# Replacing side chains in a minibinder for 4-oxalocrotonate tautomerase

The target, bacterial 4-oxalocrotonate tautomerase: MPTYTVRTSTGRLGPDARASLAHAITSAHTVATGAPGFFAQVVFEEVDTDRHFVGGTPIADELVFVHGQIRAGRTPEQKVALLDALSGVVREVLGVPRRTVWVYLVDLPPADMIEYGYVLPAAGEEAEWLASLDDDTRSYLAPD

The starting binder, 89 residues: GYAAMARTLIRLLAEVYAPIAILMNIPGAKGLAREYEEVHQRLFRMLQEYRETRDPELGRRILRELREAKRELREAIEEARREAAEAAQ

A model of the two together, with the target as the first chain:
Amino acid sequence: MPTYTVRTSTGRLGPDARASLAHAITSAHTVATGAPGFFAQVVFEEVDTDRHFVGGTPIADELVFVHGQIRAGRTPEQKVALLDALSGVVREVLGVPRRTVWVYLVDLPPADMIEYGYVLPAAGEEAEWLASLDDDTRSYLAPD
Amino acid sequence: GYAAMARTLIRLLAEVYAPIAILMNIPGAKGLAREYEEVHQRLFRMLQEYRETRDPELGRRILRELREAKRELREAIEEARREAAEAAQ
Repeated sequence: MPTYTVRTSTGRLGPDARASLAHAITSAHTVATGAPGFFAQVVFEEVDTDRHFVGGTPIADELVFVHGQIRAGRTPEQKVALLDALSGVVREVLGVPRRTVWVYLVDLPPADMIEYGYVLPAAGEEAEWLASLDDDTRSYLAPD
Repeated sequence: GYAAMARTLIRLLAEVYAPIAILMNIPGAKGLAREYEEVHQRLFRMLQEYRETRDPELGRRILRELREAKRELREAIEEARREAAEAAQ
């Protein structure tokens, strides 16, 4: 139920790299949070290098920015583990230096989120939430 | 202590999935990627057991297996890329 937006320079990632990274980010979320299944959304964005600045000057190295919007309620320890995991998978998939990977996590109250047409549950209430959905939506999200 | 080890194991288990995901995209290597997904899933279950029991010997075993898997996966990617390059000639 998180959304991870991955911003890179235009043309930095080919289709295979995007697929690998989407899988690895999804797994990192599950490993770090214990969340069942792989319902993480991963979206890729591009920015031309002449439109990207740090410290008021054009970037020297291409940066990879992962912006994670996650449900609130994770402990500080879980968030640190998630940051480590996300940074690690980006570096491992792309073979890039540590200094080029930025990861931000933003907590969102589940009551402020709608996915698949329904307001999201608090952490730990996922099973009851899934059971409360219409049959088509429930079947789509959680095949048993 | 427990907290430091758990954080390390979580990071390494997540990192190990990256080369598995790379293998999935190499022609002829999907079967091998599937084998390592099973290893990854077993290690994830062991990590959940470690988090419940806090057994330091289990933590050290998971750490050793993660390091071994990472090394094996690195070699597997190199071999799979070599084989794919030869098949394309």

The binder's first helix lies across a helical face of the target, where nonpolar Ala28, Val31, Ala32, Ala81 and Ala85 are accompanied by polar Ser20 and His23 and acidic Asp16, Asp84 and Glu92. All structures and effects on binding here are computed, not measured. Each mutant carries replacements in the baseline, the best binder so far.

## Mutant 1

How does Glu78Ala alter the interaction between binder and target?

The predicted interaction is essentially unaltered, and the baseline stays. Neither side chain at this third-helix position keeps contact with the target, which probably explains the tolerance.

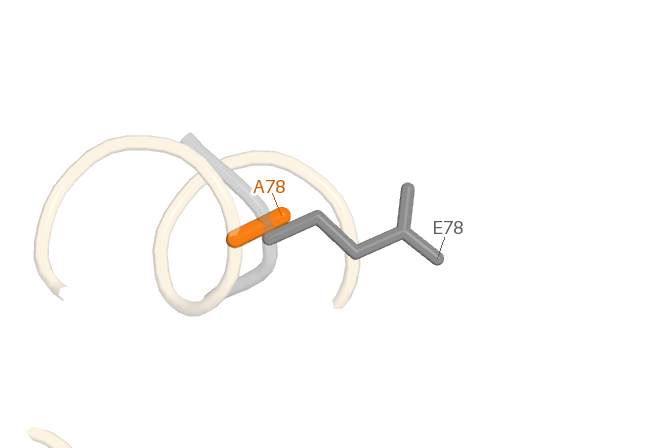
Glu78Ala, with the old side chain gray and the new orange; target residues, blue in close-ups, are too distant to appear. These views use one predicted model apiece and draw its polar contacts as dashes; the discussion ignores those that don't recur across predictions.

## Mutant 2

Should Glu38Arg be considered a downgrade from the baseline?

Yes, a predicted downgrade. The charge reverses on the second helix, but neither residue steadily touches the target, so contacts do not explain the loss.

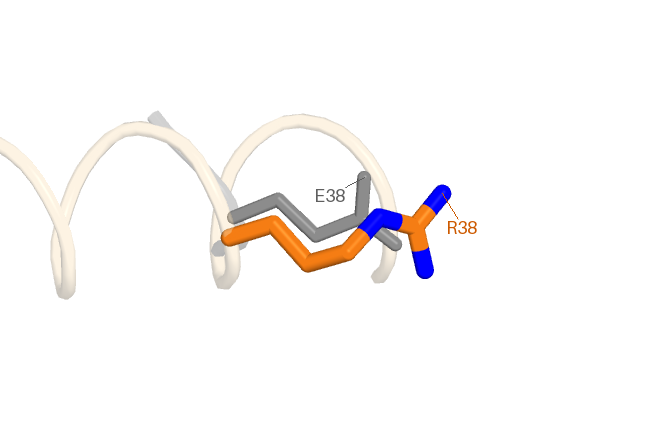
Glu38Arg, with no target residue near enough to draw.

## Mutant 3

Imagine the baseline with Leu13Arg + Glu15Asp. How would its affinity compare?

Predicted affinity is far lower. On the first helix, Leu13 rests against target Val31, and Glu15 against target Gly88 and Glu92. The mutant cannot be placed reliably. A charge beside valine may be costly, as may a shorter acid, but their effects are not separated here.

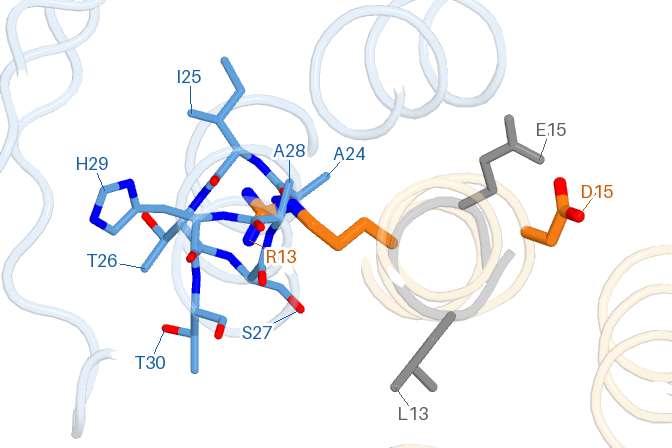
Leu13Arg + Glu15Asp laid onto the earlier pose, with target residues Ala24 through Thr30.

## Mutant 4

How does binding shift, if at all, with Ala18Asp?

Predicted binding shifts sharply downward. Binder Ala18, in the first helix, sits against target Glu92, and aspartate yields no dependable complex. It plausibly crowds this spot and repels the target's carboxylate.

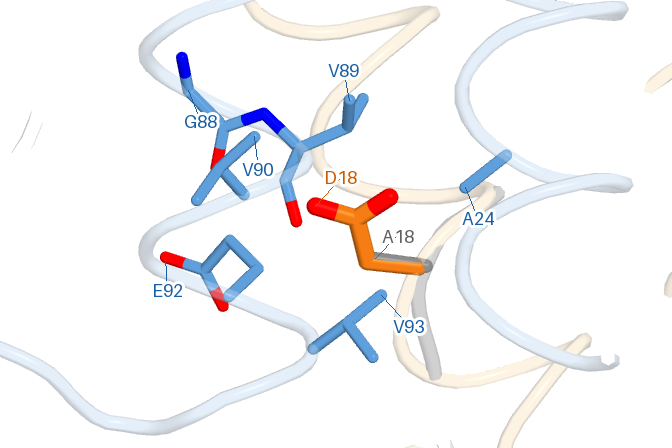
Ala18Asp laid onto the earlier pose, near target Val89, Glu92 and Val93.

## Mutant 5

Does Tyr17Gly + Ala18Val bind less well than the baseline?

Yes, far less well in the prediction. Binder Tyr17 covers target His23 and Ser27, whereas glycine only grazes His23. Binder Val18 adds contacts with target Val89 and Val93, but hydrogen bonds to target Ser20 and Asp16, from binder Ala21 and Asn25, disappear. Losing the ring and loosening the helix with glycine may outweigh the new packing.

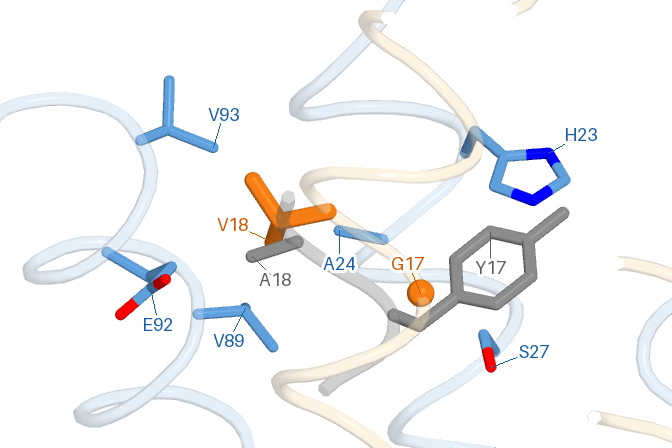
Tyr17Gly + Ala18Val, with target His23, Ser27, Val89, Glu92 and Val93.

## Mutant 6

How does Glu15Asp alone alter the interaction?

The predicted interaction is greatly diminished. Glutamate reaches target Gly88 and Glu92, while aspartate gives no trustworthy pose. Since the charge is unchanged, shorter reach or aspartate's weaker preference for helices may be responsible. This replacement could suffice to explain mutant 3.

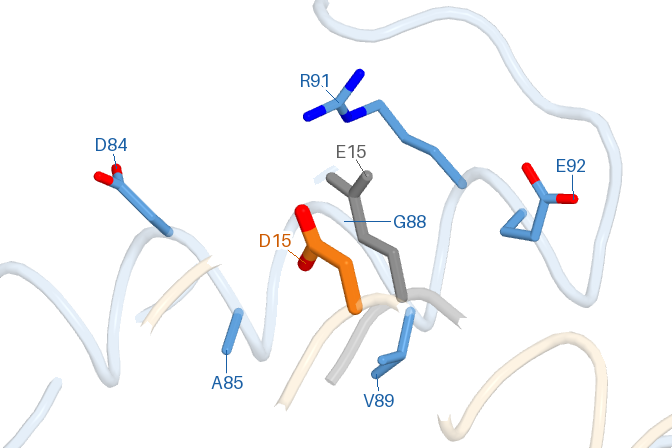
Glu15Asp, with target Gly88, Arg91 and Glu92.

## Mutant 7

Is Ile10Thr a downgrade from the baseline?

No, it is a predicted upgrade and is carried forward. Threonine keeps isoleucine's contacts with target Val31, Ala32 and Ala81, and binder Arg7 gains packing against target Asp84. A smaller branched side chain may let the first helix settle more comfortably.

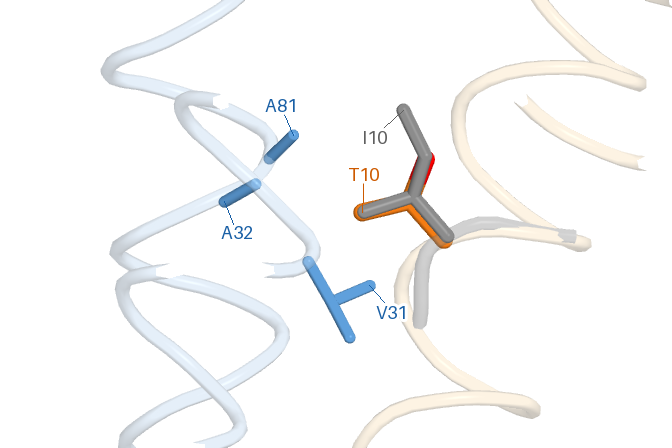
Ile10Thr, with target Val31, Ala32 and Ala81.

## Mutant 8

Suppose the baseline acquires Phe44Asp + Leu47Tyr. How would its affinity compare?

Computed affinity is much lower. From the second helix, Phe44 leans on target Thr30 and Val31, while Leu47 brushes Val31. No reliable arrangement emerges for the mutant. Aspartate seems a poor cover for this largely nonpolar patch, though the tyrosine may also contribute.

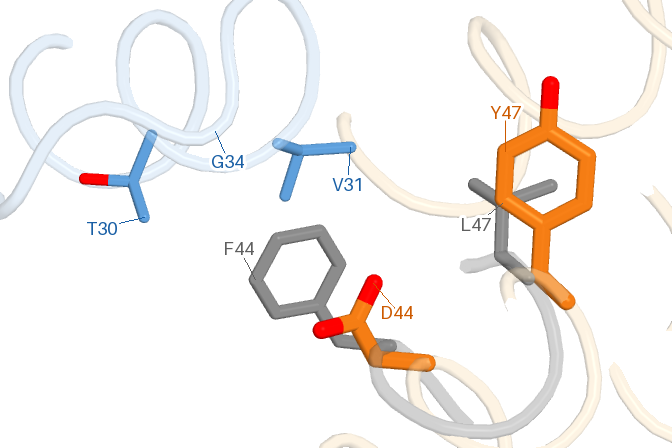
Phe44Asp + Leu47Tyr, with target Thr30, Val31 and Gly34.

## Mutant 9

Which way does binding shift, if at all, with Arg11Glu + Glu15Ser?

Modelled binding falls steeply. In this baseline, Arg11 lies against target Asp84, and Glu15 touches target Gly88 and Glu92 and forms a salt bridge with target Arg91. The mutant's placement is uncertain, but the new glutamate could repel Asp84, and serine may be too short.

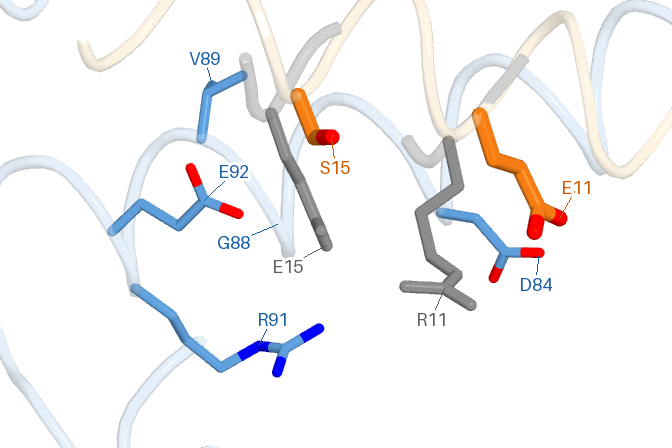
Arg11Glu + Glu15Ser, with target Asp84, Gly88, Arg91 and Glu92.

## Mutant 10

Does Pro19Ala bind less well than the baseline?

No, it is predicted to bind better and becomes the baseline. Proline makes no lasting contact, and alanine only skims target Glu92. Binder Ala18 now meets target Val89, while binder Glu15 loses its bridge to target Arg91 and its packing against Glu92. Restoring a backbone hydrogen-bond donor probably regularizes the first helix.

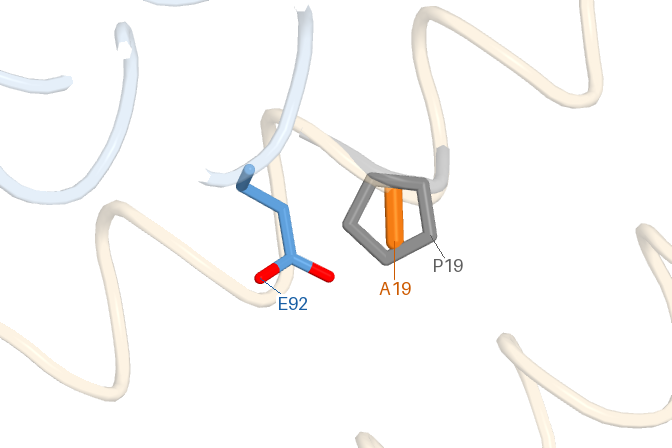
Pro19Ala, with target Glu92.

## Mutant 11

What does Ala14Met + Glu15Gln do to the interaction?

It greatly weakens the predicted interaction. Binder Ala14 nestles against target Ala28 and Ala85, and binder Glu15 against target Gly88. The mutant has no convincing pose. Methionine may be too large for the gap, although neutralizing Glu15 could matter too.

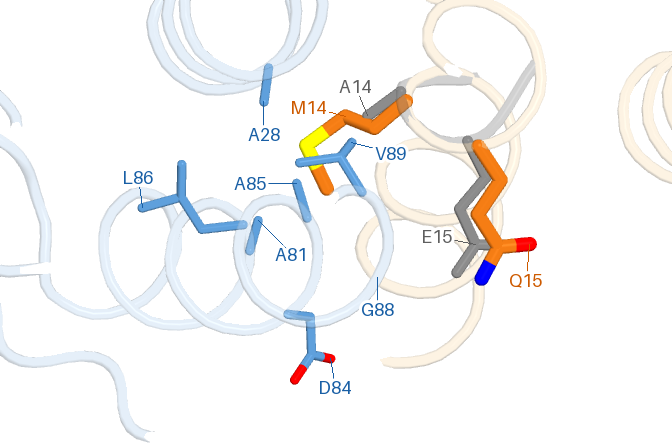
Ala14Met + Glu15Gln laid onto the earlier pose, with target Ala28, Ala85 and Gly88.

## Mutant 12

Should Asn25Tyr + His40Phe count as a downgrade?

No, it is a computed upgrade, and both replacements are kept. Binder Asn25 hydrogen-bonds to target Ser20 and the backbone of Asp16. Tyrosine instead spreads over target Asp16, Ala19, Ser20 and His23, hydrogen-bonding to the histidine. On the second helix, Phe40 rests on target Val31, which His40 hardly reaches. Broader packing at either position may explain the gain.

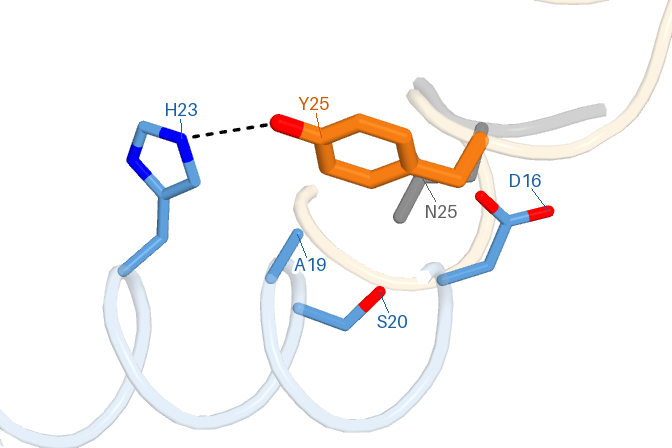
Asn25Tyr, with target Asp16, Ala19, Ser20 and His23.

## Mutant 13

Imagine changing the baseline only by Arg7Ile + Tyr17Thr. How would affinity compare?

Expected affinity is lower. Binder Ile7 still touches target Val80, Ala81 and Asp84 but lacks arginine's salt bridge to Asp84. Binder Thr17 keeps target Ser27, but both it and binder Tyr25 lose target His23. Either loss could account for the decline.

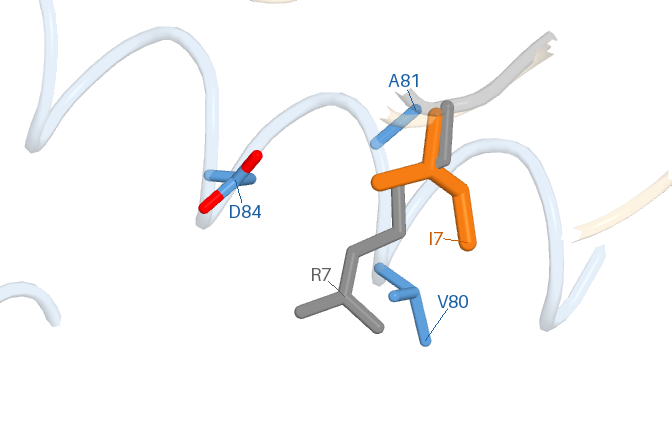
Arg7Ile, with target Val80, Ala81 and Asp84.

## Mutant 14

Can you tell how binding shifts with Thr10Tyr + Arg74His?

It shifts downward in the prediction. Binder Tyr10 keeps target Val31 and Ala81 but loses Ala32, and binder Arg51 gives up its hydrogen bond to the Val31 backbone. On the third helix, His74 turns a glancing contact with target Glu92 into a hydrogen bond. Tyrosine's bulk may cost more than that bond returns.

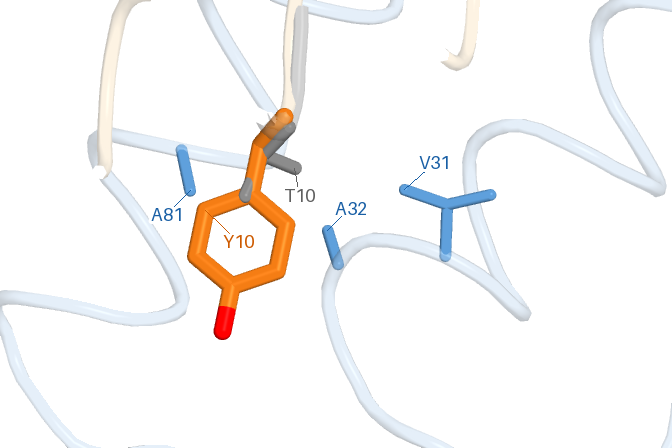
Thr10Tyr, with target Val31, Ala32 and Ala81.

## Mutant 15

Does Arg7Gln + Arg11Phe bind less well than the baseline?

Yes, predicted binding is far weaker. Binder Gln7 loses the salt bridge to target Asp84 and only brushes that region. Binder Phe11 keeps the Asp84 contact and adds target Gly88, which binder Glu15 loses. Removing both positive charges beside the aspartate is a plausible cause.

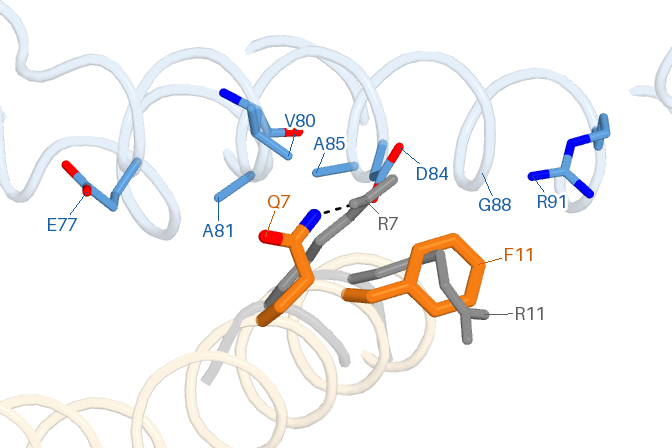
Arg7Gln + Arg11Phe, with target Val80, Ala81, Asp84 and Gly88.

## Mutant 16

How does Leu13Lys + Ile22Thr alter the interaction?

The modelled interaction is much diminished. Binder Lys13 still meets target Val31, but binder Phe40 no longer does. Binder Ile22 presses against target Val93, which threonine scarcely reaches. Both replacements bring polarity toward valines, probably weakening hydrophobic packing.

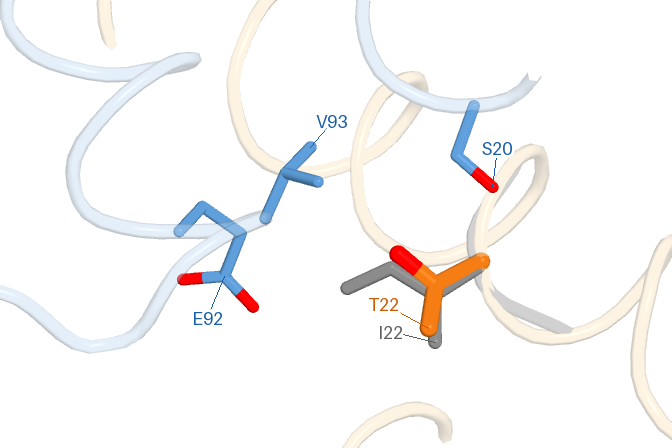
Ile22Thr, with target Ser20, Glu92 and Val93.

## Mutant 17

Would Thr10Trp + Glu15His be a downgrade?

Yes, a large predicted downgrade. Binder Thr10 fits among target Val31, Ala32 and Ala81, and binder Glu15 covers target Gly88. The mutant's position is unresolved. Tryptophan may overfill its site, but histidine's share is unknown.

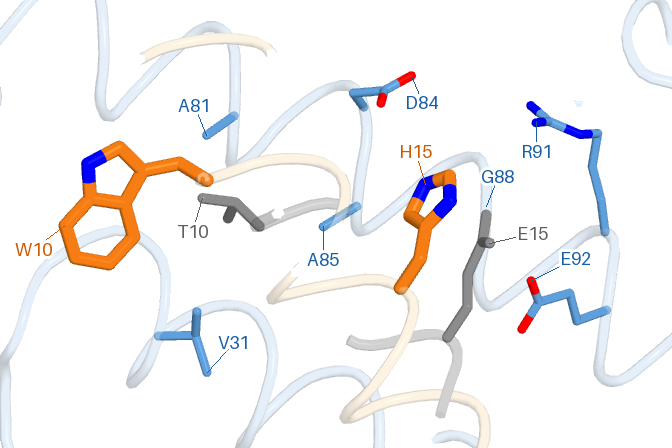
Thr10Trp + Glu15His, with target Val31, Ala81, Gly88 and Glu92.

## Mutant 18

Picture the baseline with Ala18Leu + Arg51Tyr. How would its affinity compare?

Predicted affinity is far lower. Binder Ala18 tucks against target Val89 and Glu92, while Arg51, on the second helix, hydrogen-bonds to the target's Val31 backbone. With no dependable pose for the mutant, crowding by leucine and loss of that bond are both possible explanations.

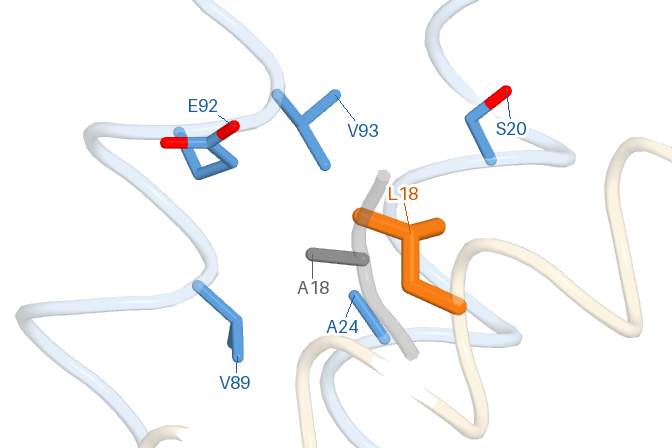
Ala18Leu, with target Val89, Glu92 and Val93.

## What this target wants from a binder

The best design carries Ile10Thr + Pro19Ala + Asn25Tyr + His40Phe. It has a confidently modelled interface and is predicted to bind far better than the start.

Its sequence: GYAAMARTLTRLLAEVYAAIAILMYIPGAKGLAREYEEVFQRLFRMLQEYRETRDPELGRRILRELREAKRELREAIEEARREAAEAAQ

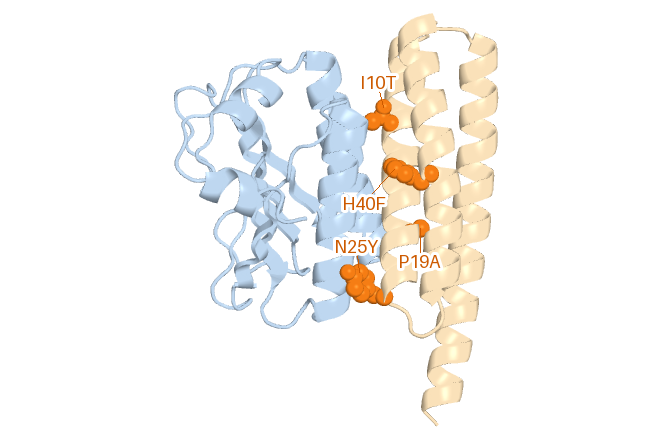
The final complex, with the target pale blue, the binder pale orange and side chains that differ from the start as orange spheres.

The predictions favor a first helix without proline at 19 and with compact side chains where it approaches closely: threonine at 10 and alanine at 14 and 18. They favor arginines at 7 and 11 beside target Asp84, glutamate at 15 over target Gly88, and tyrosines at 17 and 25 around target His23. Nonpolar binder residues Leu13, Phe40 and Phe44 cover target Val31, binder Arg51 bonds to its backbone, and binder Ile22 meets target Val93.

They disfavor aspartate at binder positions 15 and 18 and, for unclear reasons, arginine at 38. Paired replacements suggest, less firmly, avoiding bulk at 10, 14 and 18, charged or polar residues at 13, 22 and 44, and removal of the ring at 17 or the arginines facing target Asp84.